# Mutations in an antibody Fv designed against a Microvirga ATPase

Target, an ATPase from Microvirga: MLTKAELDAPAHLQYELIGTAGQGQPSDVREFTTLREAVHWAMNNEPPAGMETVIRAASGAVLGPRHLEEIWSSLQGP

Starting Fv, numbered sequentially along each chain: VH: QVQLVQSGAEVKKPGASVKVSCKAFGYTYTRSIVHWVRQAPGQGLEWVGWIFIDSGITNYAQKFQGRVTMTRDTSISTAYMELSRLRSDDTAVYYCARHKVGSVPEIIWGQGTMVTVSS VL: DIQMTQSPSSVSASVGDRVTIACRASESISNDLNWYQQRPGKAPQLLIYAANNLQSGVPSRFSGSGSGTDFTLTINSLQPEDFATYYCQQNYWQPFTFGGGTKLEIK

Predicted structure:
Amino acid sequence: MLTKAELDAPAHLQYELIGTAGQGQPSDVREFTTLREAVHWAMNNEPPAGMETVIRAASGAVLGPRHLEEIWSSLQGP
Amino acid sequence: QVQLVQSGAEVKKPGASVKVSCKAFGYTYTRSIVHWVRQAPGQGLEWVGWIFIDSGITNYAQKFQGRVTMTRDTSISTAYMELSRLRSDDTAVYYCARHKVGSVPEIIWGQGTMVTVSS
Amino acid sequence: DIQMTQSPSSVSASVGDRVTIACRASESISNDLNWYQQRPGKAPQLLIYAANNLQSGVPSRFSGSGSGTDFTLTINSLQPEDFATYYCQQNYWQPFTFGGGTKLEIK
Repeated sequence: MLTKAELDAPAHLQYELIGTAGQGQPSDVREFTTLREAVHWAMNNEPPAGMETVIRAASGAVLGPRHLEEIWSSLQGP
Repeated sequence: QVQLVQSGAEVKKPGASVKVSCKAFGYTYTRSIVHWVRQAPGQGLEWVGWIFIDSGITNYAQKFQGRVTMTRDTSISTAYMELSRLRSDDTAVYYCARHKVGSVPEIIWGQGTMVTVSS
Repeated sequence: DIQMTQSPSSVSASVGDRVTIACRASESISNDLNWYQQRPGKAPQLLIYAANNLQSGVPSRFSGSGSGTDFTLTINSLQPEDFATYYCQQNYWQPFTFGGGTKLEIK
């Protein structure tokens, strides 16, 4: 469960080959002032074919596509 | 289409517990979230918490921490909210509201369950 | 907690009128603002999400605007079925709080 402080901390986003999350092929790193912004951007920007979105939080957590959907949905109220 | 049907009205004394059910009909997608929202008579809406149906992970509003437990039984498509140590200001209609995990909001509400707490 | 303040608490209007309802958040919530309609004895129904997006099946006479702390729901050309209570609700951070509601009554 993410805290407000974790959501407000910096994050990085990269595109990685499907099935290699955390093992990383280099891609352009997109930096965000907050994890909230990174998640928001990820939910509005489709990855290239064969790639998946991976976000690395300031905490060191590695967030893949299913995690991002769950985080986004958990930030939505009723 | 999808419907959420909640259990019937409850009358409880202070100090008791209540368990409200919310059964989904026509809904086969298990990656979903159920919210519980309450409304005291003549008052506004108050979020109680949510449960991820797939994993069972829960998140409760701090004012309900320690008194609320949300569970689910995926085999019968039913979510539950149990509220303990009831007091008179817990008197409210309790709603469940369900949507799919993802970026597009598709929320369906149950009909509500009246819980009356009186001495 | 993020407080949501609605105004007015009630409004009396006629079929065909244009009505606006205001909602103010105690801190910035970006665009994370929903509008709900609740008819007497019924569950709330989502009208508008993310400040200005109409939910599927909602008539185009409903519109939302605003960002940050100040938001508005507008109903153009009121219809008989629009007489209900309207709630704003912030989706920015838990607990996901609602405004106090605006009761729209027939004049």

All structures and binding effects described here, however plausible, were computed rather than measured.

## The CDR3 loops

Trial 1 changed heavy-chain histidine 99 to arginine in CDR-H3, where the histidine only grazed target Ser73, Gln76 and Gly77. With this mutation, the binder was predicted to grip the target better, and it became the current lead. Arg99 packed against target Gln76, suggesting that the longer side chain bridged a gap that histidine could not.

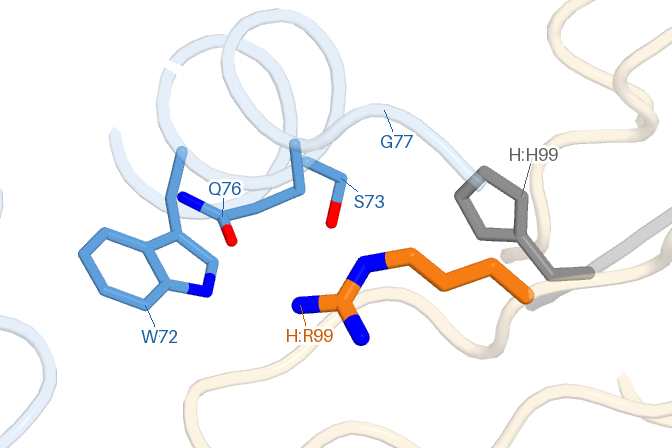
Heavy-chain histidine 99 (gray) to arginine (orange), with target Trp72, Ser73, Gln76 and Gly77 (blue). Throughout, dashed lines are the polar contacts of just the one model drawn; the description keeps to bonds found in a majority of the models.

Trial 2 changed light-chain glutamine 94 to histidine, at a CDR-L3 position without lasting target contact. Carrying it, the modelled complex appeared more stable than the current lead, and the mutation was kept. His94 made no steady contact either, and the scattered shifts elsewhere did not explain the gain.

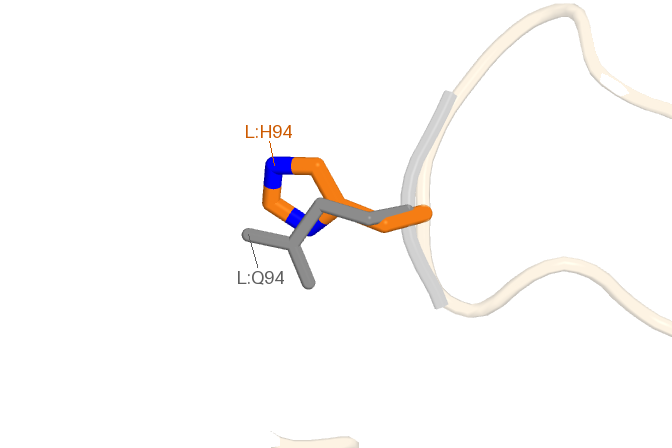
Light-chain glutamine 94 to histidine, with no target residue near enough to draw.

Trial 3 changed heavy-chain glycine 102 to arginine in CDR-H3, where the glycine backbone hydrogen-bonded to target Ser73. The mutation greatly worsened predicted binding and was dropped. The backbone now bonded to target Trp72, and heavy-chain Trp50 lost a hydrogen bond to the target Ser74 backbone. The loop may have depended on glycine's small size or flexibility.

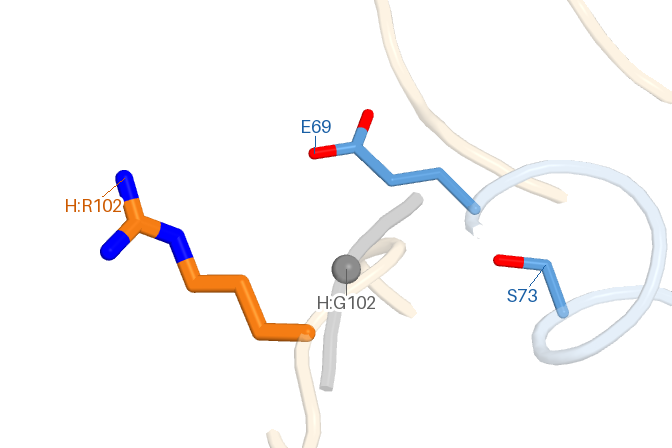
Heavy-chain glycine 102 to arginine, with target Glu69 and Ser73.

Trial 4 combined heavy-chain glycine 102 to arginine, heavy-chain isoleucine 107 to arginine and light-chain glutamine 55 to valine. In CDR-H3, Gly102 had bonded to target Ser73 and Ile107 had rested on target Pro78, while Gln55 in CDR-L2 had no steady partner. Recognition was predicted to deteriorate, and the set was discarded. Arg107 hydrogen-bonded to the backbone of target Gly77 and Pro78, and Val55 stayed unengaged. Arg102 packed against target Glu69, while heavy-chain Val101 lost contact with target Glu69 and Ser73. The penalty was smaller than for Arg102 alone, so one or both companions may have compensated.

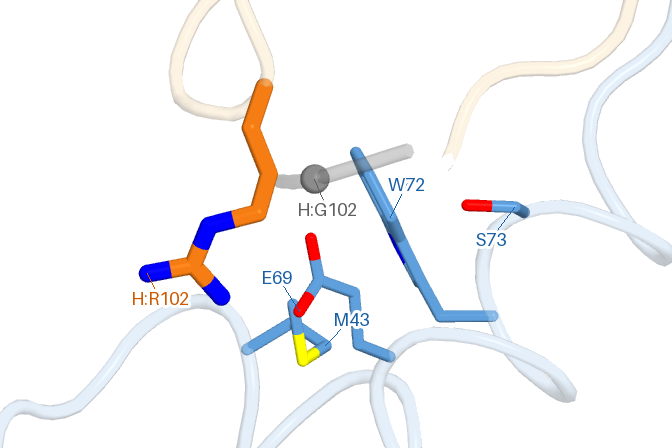
Heavy-chain glycine 102 to arginine, with target Met43, Glu69, Trp72 and Ser73.

## Around the target helix from Arg66 to Leu75

Trial 5 changed heavy-chain phenylalanine 52 to isoleucine in CDR-H2, where the ring lay against target Glu70 and Ser74. The model suggested essentially unchanged recognition, and the current lead stood. Ile52 packed against target Ser73 instead. Nearby gains, including a hydrogen bond from heavy-chain Arg99 to target Gln76, apparently balanced the losses.

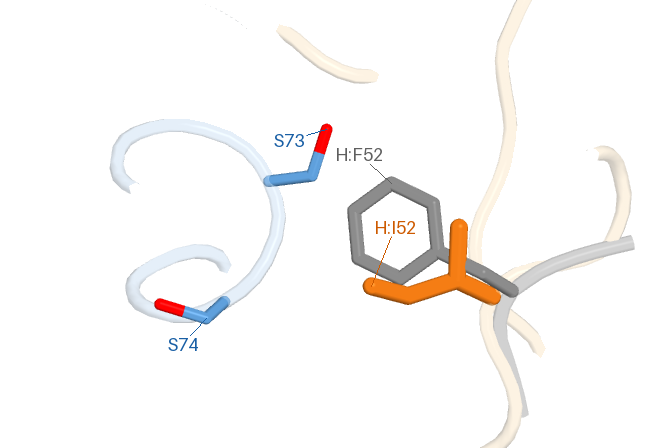
Heavy-chain phenylalanine 52 to isoleucine, with target Ser73 and Ser74 and the earlier binder superimposed on the new pose.

Trial 6 changed heavy-chain arginine 31 to asparagine in CDR-H1. The arginine formed salt bridges with target Glu69 and Glu70 while lying against the like-charged target Arg66. With this mutation, the binder was expected to grip less well, so arginine stayed. Asn31 held no steady contact, probably because a short, neutral side chain could neither reach the glutamates nor complement their charge.

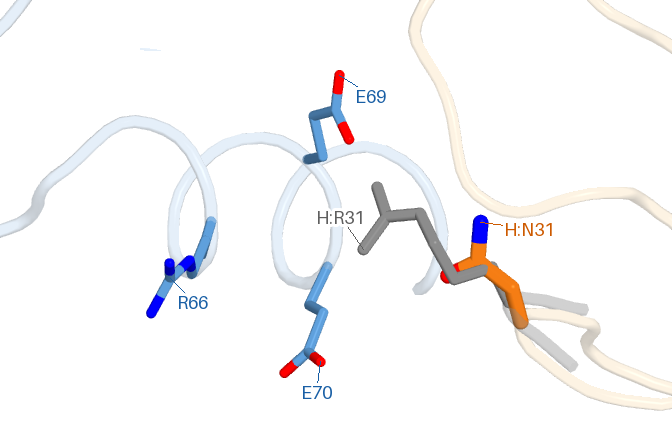
Heavy-chain arginine 31 to asparagine, with target Arg66, Glu69 and Glu70.

Trial 7 combined heavy-chain phenylalanine 52 to histidine, heavy-chain glycine 102 to tyrosine and light-chain tryptophan 93 to isoleucine. Phe52 had touched target Glu70 and Ser74, Gly102 had bonded to target Ser73, and Trp93 in CDR-L3 had covered target Thr3, Lys4 and Leu7. The modelled complex appeared far less stable than the current lead and was set aside. His52 and Tyr102 only brushed the target, and Ile93 retained just target Lys4. Contact thinned at every mutated site, so no single mutation could be blamed.

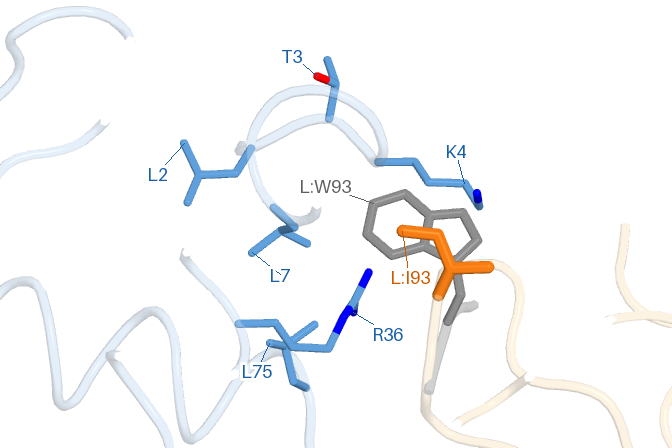
Light-chain tryptophan 93 to isoleucine, with target residues including Thr3, Lys4 and Leu7.

Trial 8 combined heavy-chain arginine 31 to tryptophan, heavy-chain valine 101 to methionine and light-chain asparagine 91 to methionine. Arg31 had paired with target Glu69 and Glu70, and Val101 had packed against both and target Ser73. Asn91 in CDR-L3 had touched target Gln76 and hydrogen-bonded to the target Gly77 backbone. The set sharply worsened predicted binding and was rejected. No reliable bound structure emerged, so lost polar contacts and added bulk remained only possible causes.

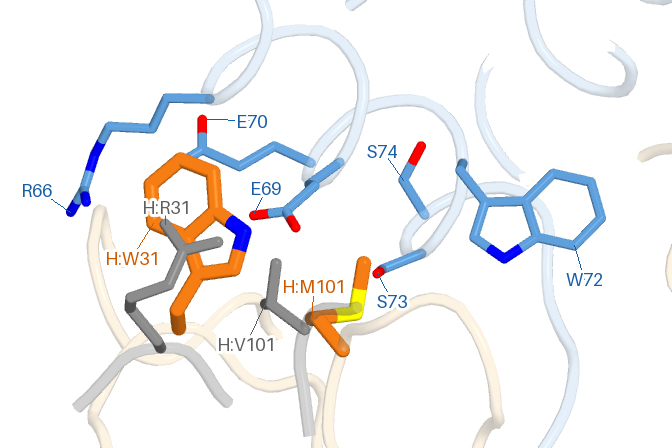
Heavy-chain arginine 31 to tryptophan and valine 101 to methionine, superimposed on the earlier pose near target Arg66, Glu69, Glu70 and Ser73.

## The target's C-terminal segment and its surroundings

Trial 9 changed light-chain asparagine 91 to serine, at the contact with target Gln76 and Gly77. Recognition was predicted to continue about unaltered, and asparagine was retained. Ser91 reproduced both the packing and the hydrogen bond, suggesting that a small polar side chain sufficed.

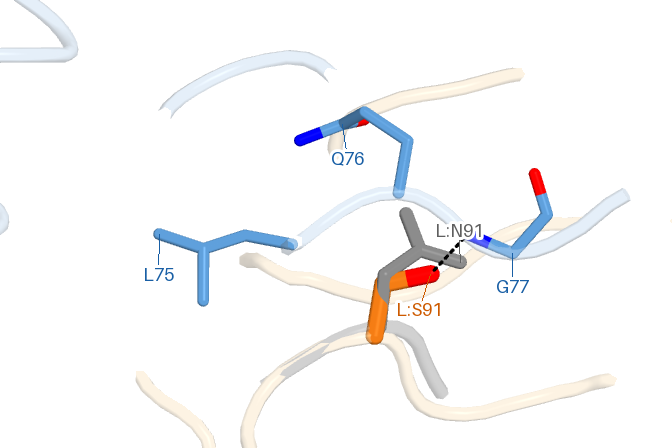
Light-chain asparagine 91 to serine, with target Leu75, Gln76 and Gly77.

Trial 10 changed heavy-chain glycine 102 to histidine, at the backbone link to target Ser73. The model suggested that this hindered recognition, and glycine stayed. The link survived, but neighboring heavy-chain Ser103 lost its packing against target Met43. As with arginine and tyrosine, a large side chain may have disturbed the loop's fit.

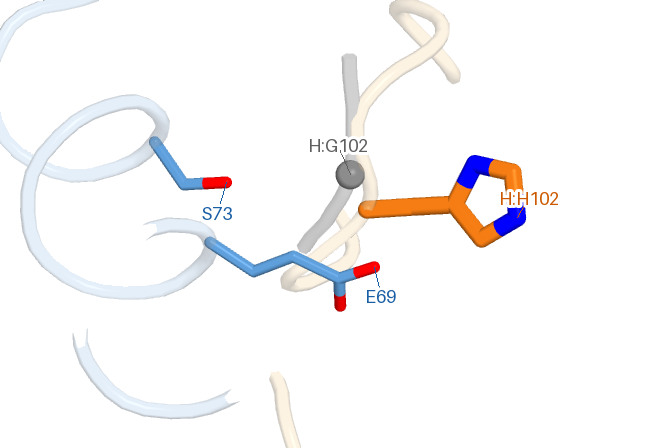
Heavy-chain glycine 102 to histidine, with target Glu69 and Ser73.

Trial 11 combined heavy-chain arginine 31 to lysine with light-chain aspartate 32 to tyrosine and asparagine 34 to aspartate, both in CDR-L1. Arg31 had bridged to target Glu69 and Glu70, while Asp32 and Asn34 had only skimmed target Arg36 and Pro78, respectively. With these mutations, the predicted grip weakened, and none was kept. Tyr32 packed against target Arg36 and Trp72 and hydrogen-bonded to target His40, but Asp34 remained marginal and light-chain Tyr36 lost its packing against target Pro78. Lys31 found no steady partner, hinting that positive charge alone could not replace arginine, although its effect was not isolated.

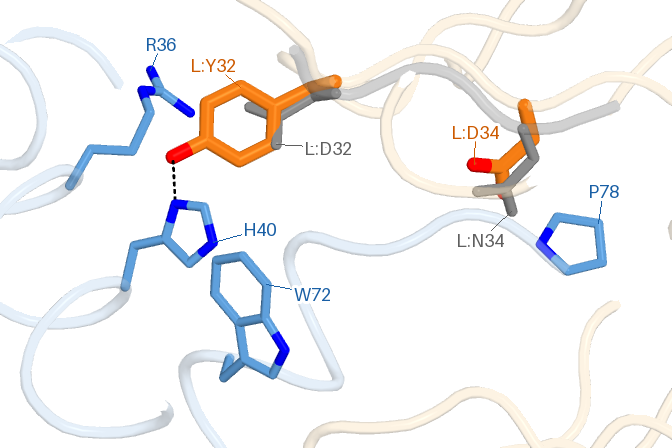
Light-chain aspartate 32 to tyrosine and asparagine 34 to aspartate, with target Arg36, His40, Trp72 and Pro78.

## CDR-H2 and the other loops

Trial 12 changed heavy-chain aspartate 54 to glutamate in CDR-H2, close to the like-charged target Glu70. Carrying it, the modelled complex appeared about as stable as the current lead, which stood. Glu54 gained a salt bridge with target Arg66 but remained near target Glu70, so repulsion may have offset the attraction.

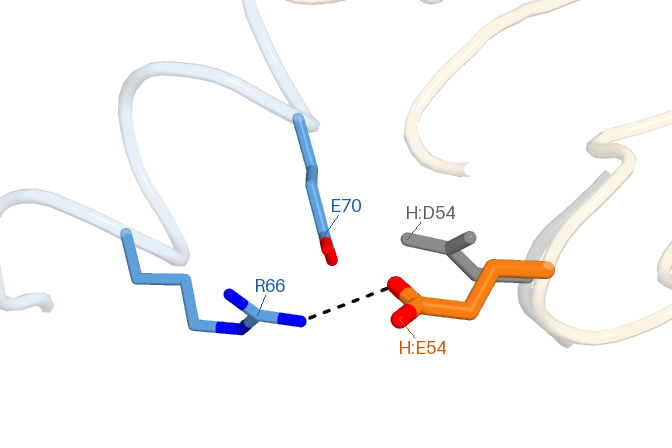
Heavy-chain aspartate 54 to glutamate, with target Arg66 and Glu70.

Trial 13 combined heavy-chain proline 105 to aspartate and isoleucine 107 to arginine in CDR-H3 with light-chain asparagine 31 to glycine in CDR-L1. Pro105 had lacked steady contact, Ile107 had rested on target Pro78, and Asn31 had grazed target His40. The set improved predicted binding and became the current lead. Arg107 only brushed target Gln76 to Pro78, and neither Asp105 nor Gly31 engaged the target. Some contacts elsewhere were lost, but heavy-chain Val104 now packed against target Trp72 and light-chain Asp32 hydrogen-bonded to target His40. Light-chain Asn91 switched its bond from target Gly77 to Leu75. The gain may have come from the loops resettling, and no single mutation could be credited.

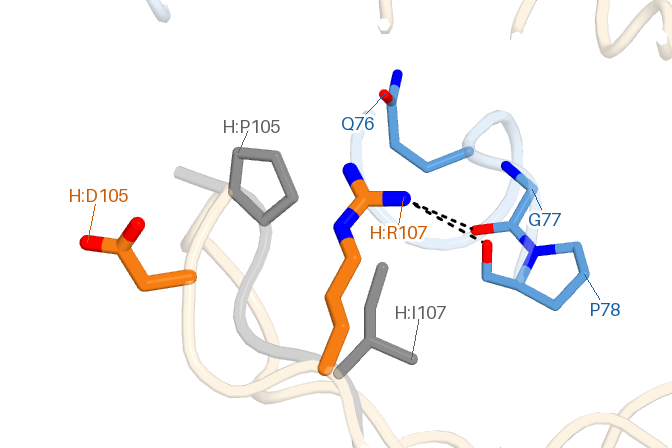
Heavy-chain isoleucine 107 to arginine and proline 105 to aspartate, with target Gln76, Gly77 and Pro78.

Trial 14 changed heavy-chain asparagine 59 to tryptophan in CDR-H2, where the asparagine touched target Met1. Recognition was expected to remain much the same, and the mutation was not adopted. The larger ring found no partner beyond target Met1. New packing between light-chain Trp93 and target Leu75 may have been cancelled by lost polar contacts with target Lys4 and Asp8.

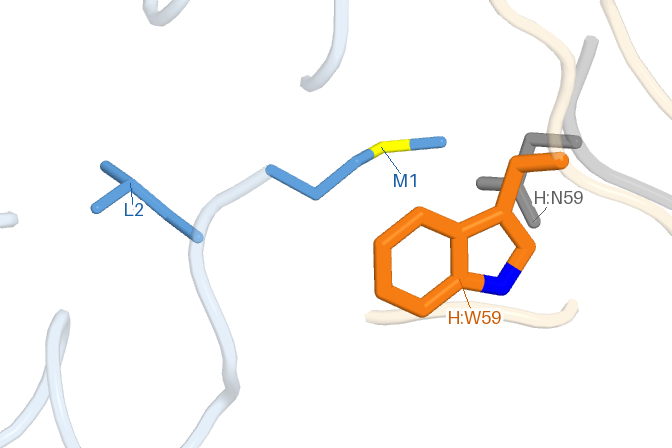
Heavy-chain asparagine 59 to tryptophan, with target Met1 and Leu2.

Trial 15 combined heavy-chain histidine 35 to tyrosine, heavy-chain phenylalanine 52 to tyrosine and light-chain asparagine 91 to phenylalanine. His35 in CDR-H1 had lain against target Gly77 and Pro78, Phe52 against target Glu70 and Ser74, and Asn91 against target Leu75 and Gln76. The model suggested severely hindered recognition, and the set was rejected. The variant could not be placed on the target with confidence. Larger rings at positions 35 and 91 may have crowded the target's tail, but that remained conjecture.

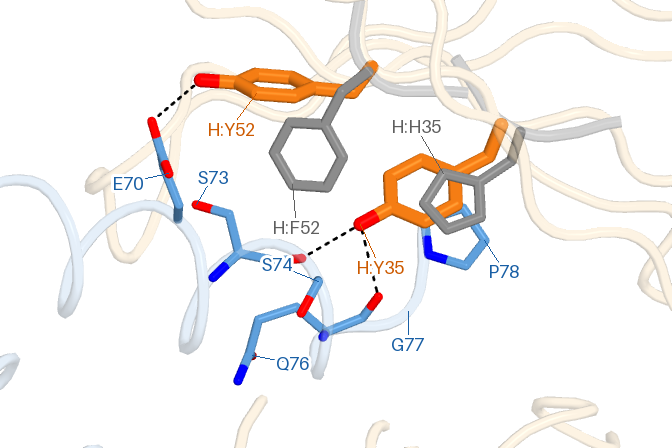
Heavy-chain histidine 35 to tyrosine and phenylalanine 52 to tyrosine, superimposed on the earlier pose near target Glu70, Ser74, Gly77 and Pro78.

## The whole interface

The best design came from trial 13. It carried heavy-chain Arg99, Asp105 and Arg107 and light-chain Gly31 and His94. Its interface was modelled with confidence, and it was predicted to bind far better than the starting Fv.

Final design: VH: QVQLVQSGAEVKKPGASVKVSCKAFGYTYTRSIVHWVRQAPGQGLEWVGWIFIDSGITNYAQKFQGRVTMTRDTSISTAYMELSRLRSDDTAVYYCARRKVGSVDERIWGQGTMVTVSS VL: DIQMTQSPSSVSASVGDRVTIACRASESISGDLNWYQQRPGKAPQLLIYAANNLQSGVPSRFSGSGSGTDFTLTINSLQPEDFATYYCQQNYWHPFTFGGGTKLEIK

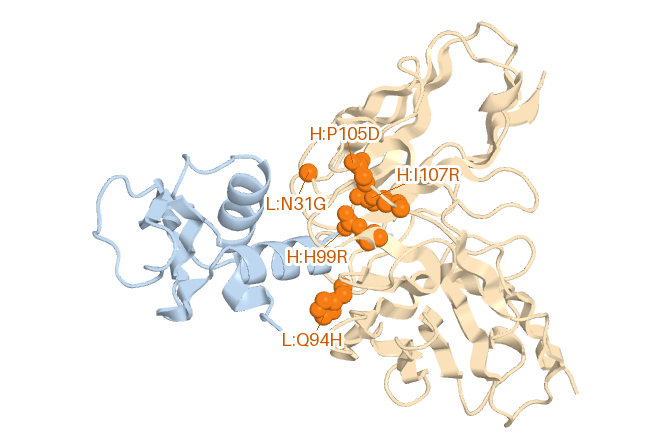
The final complex, with the target pale blue, the binder pale orange and the mutated side chains as orange spheres.

The predictions favored a binder that cradled the target's tail, Leu75 to Pro78, between its chains. Heavy-chain His35, Val37 and Trp109 and light-chain Tyr36 surrounded target Pro78. Target Gln76 was best served by a long arginine at heavy-chain 99 and a small hydrogen-bonding residue, asparagine or serine, at light-chain 91.

Along the adjoining helix, the predictions favored arginine at heavy-chain 31 opposite target Glu69 and glycine at heavy-chain 102 beside target Ser73. Heavy-chain Val101 and Val104 supplied nonpolar packing, as did either phenylalanine or isoleucine at heavy-chain 52. The aromatic light-chain Tyr92 and Trp93 covered target Arg36 and the N-terminal segment.

The predictions disfavored large side chains at heavy-chain 102, replacement of heavy-chain Arg31, and combinations that put a bulky hydrophobic residue at light-chain 91. An extra salt bridge at heavy-chain 54 or a larger ring at heavy-chain 59 brought no clear predicted gain.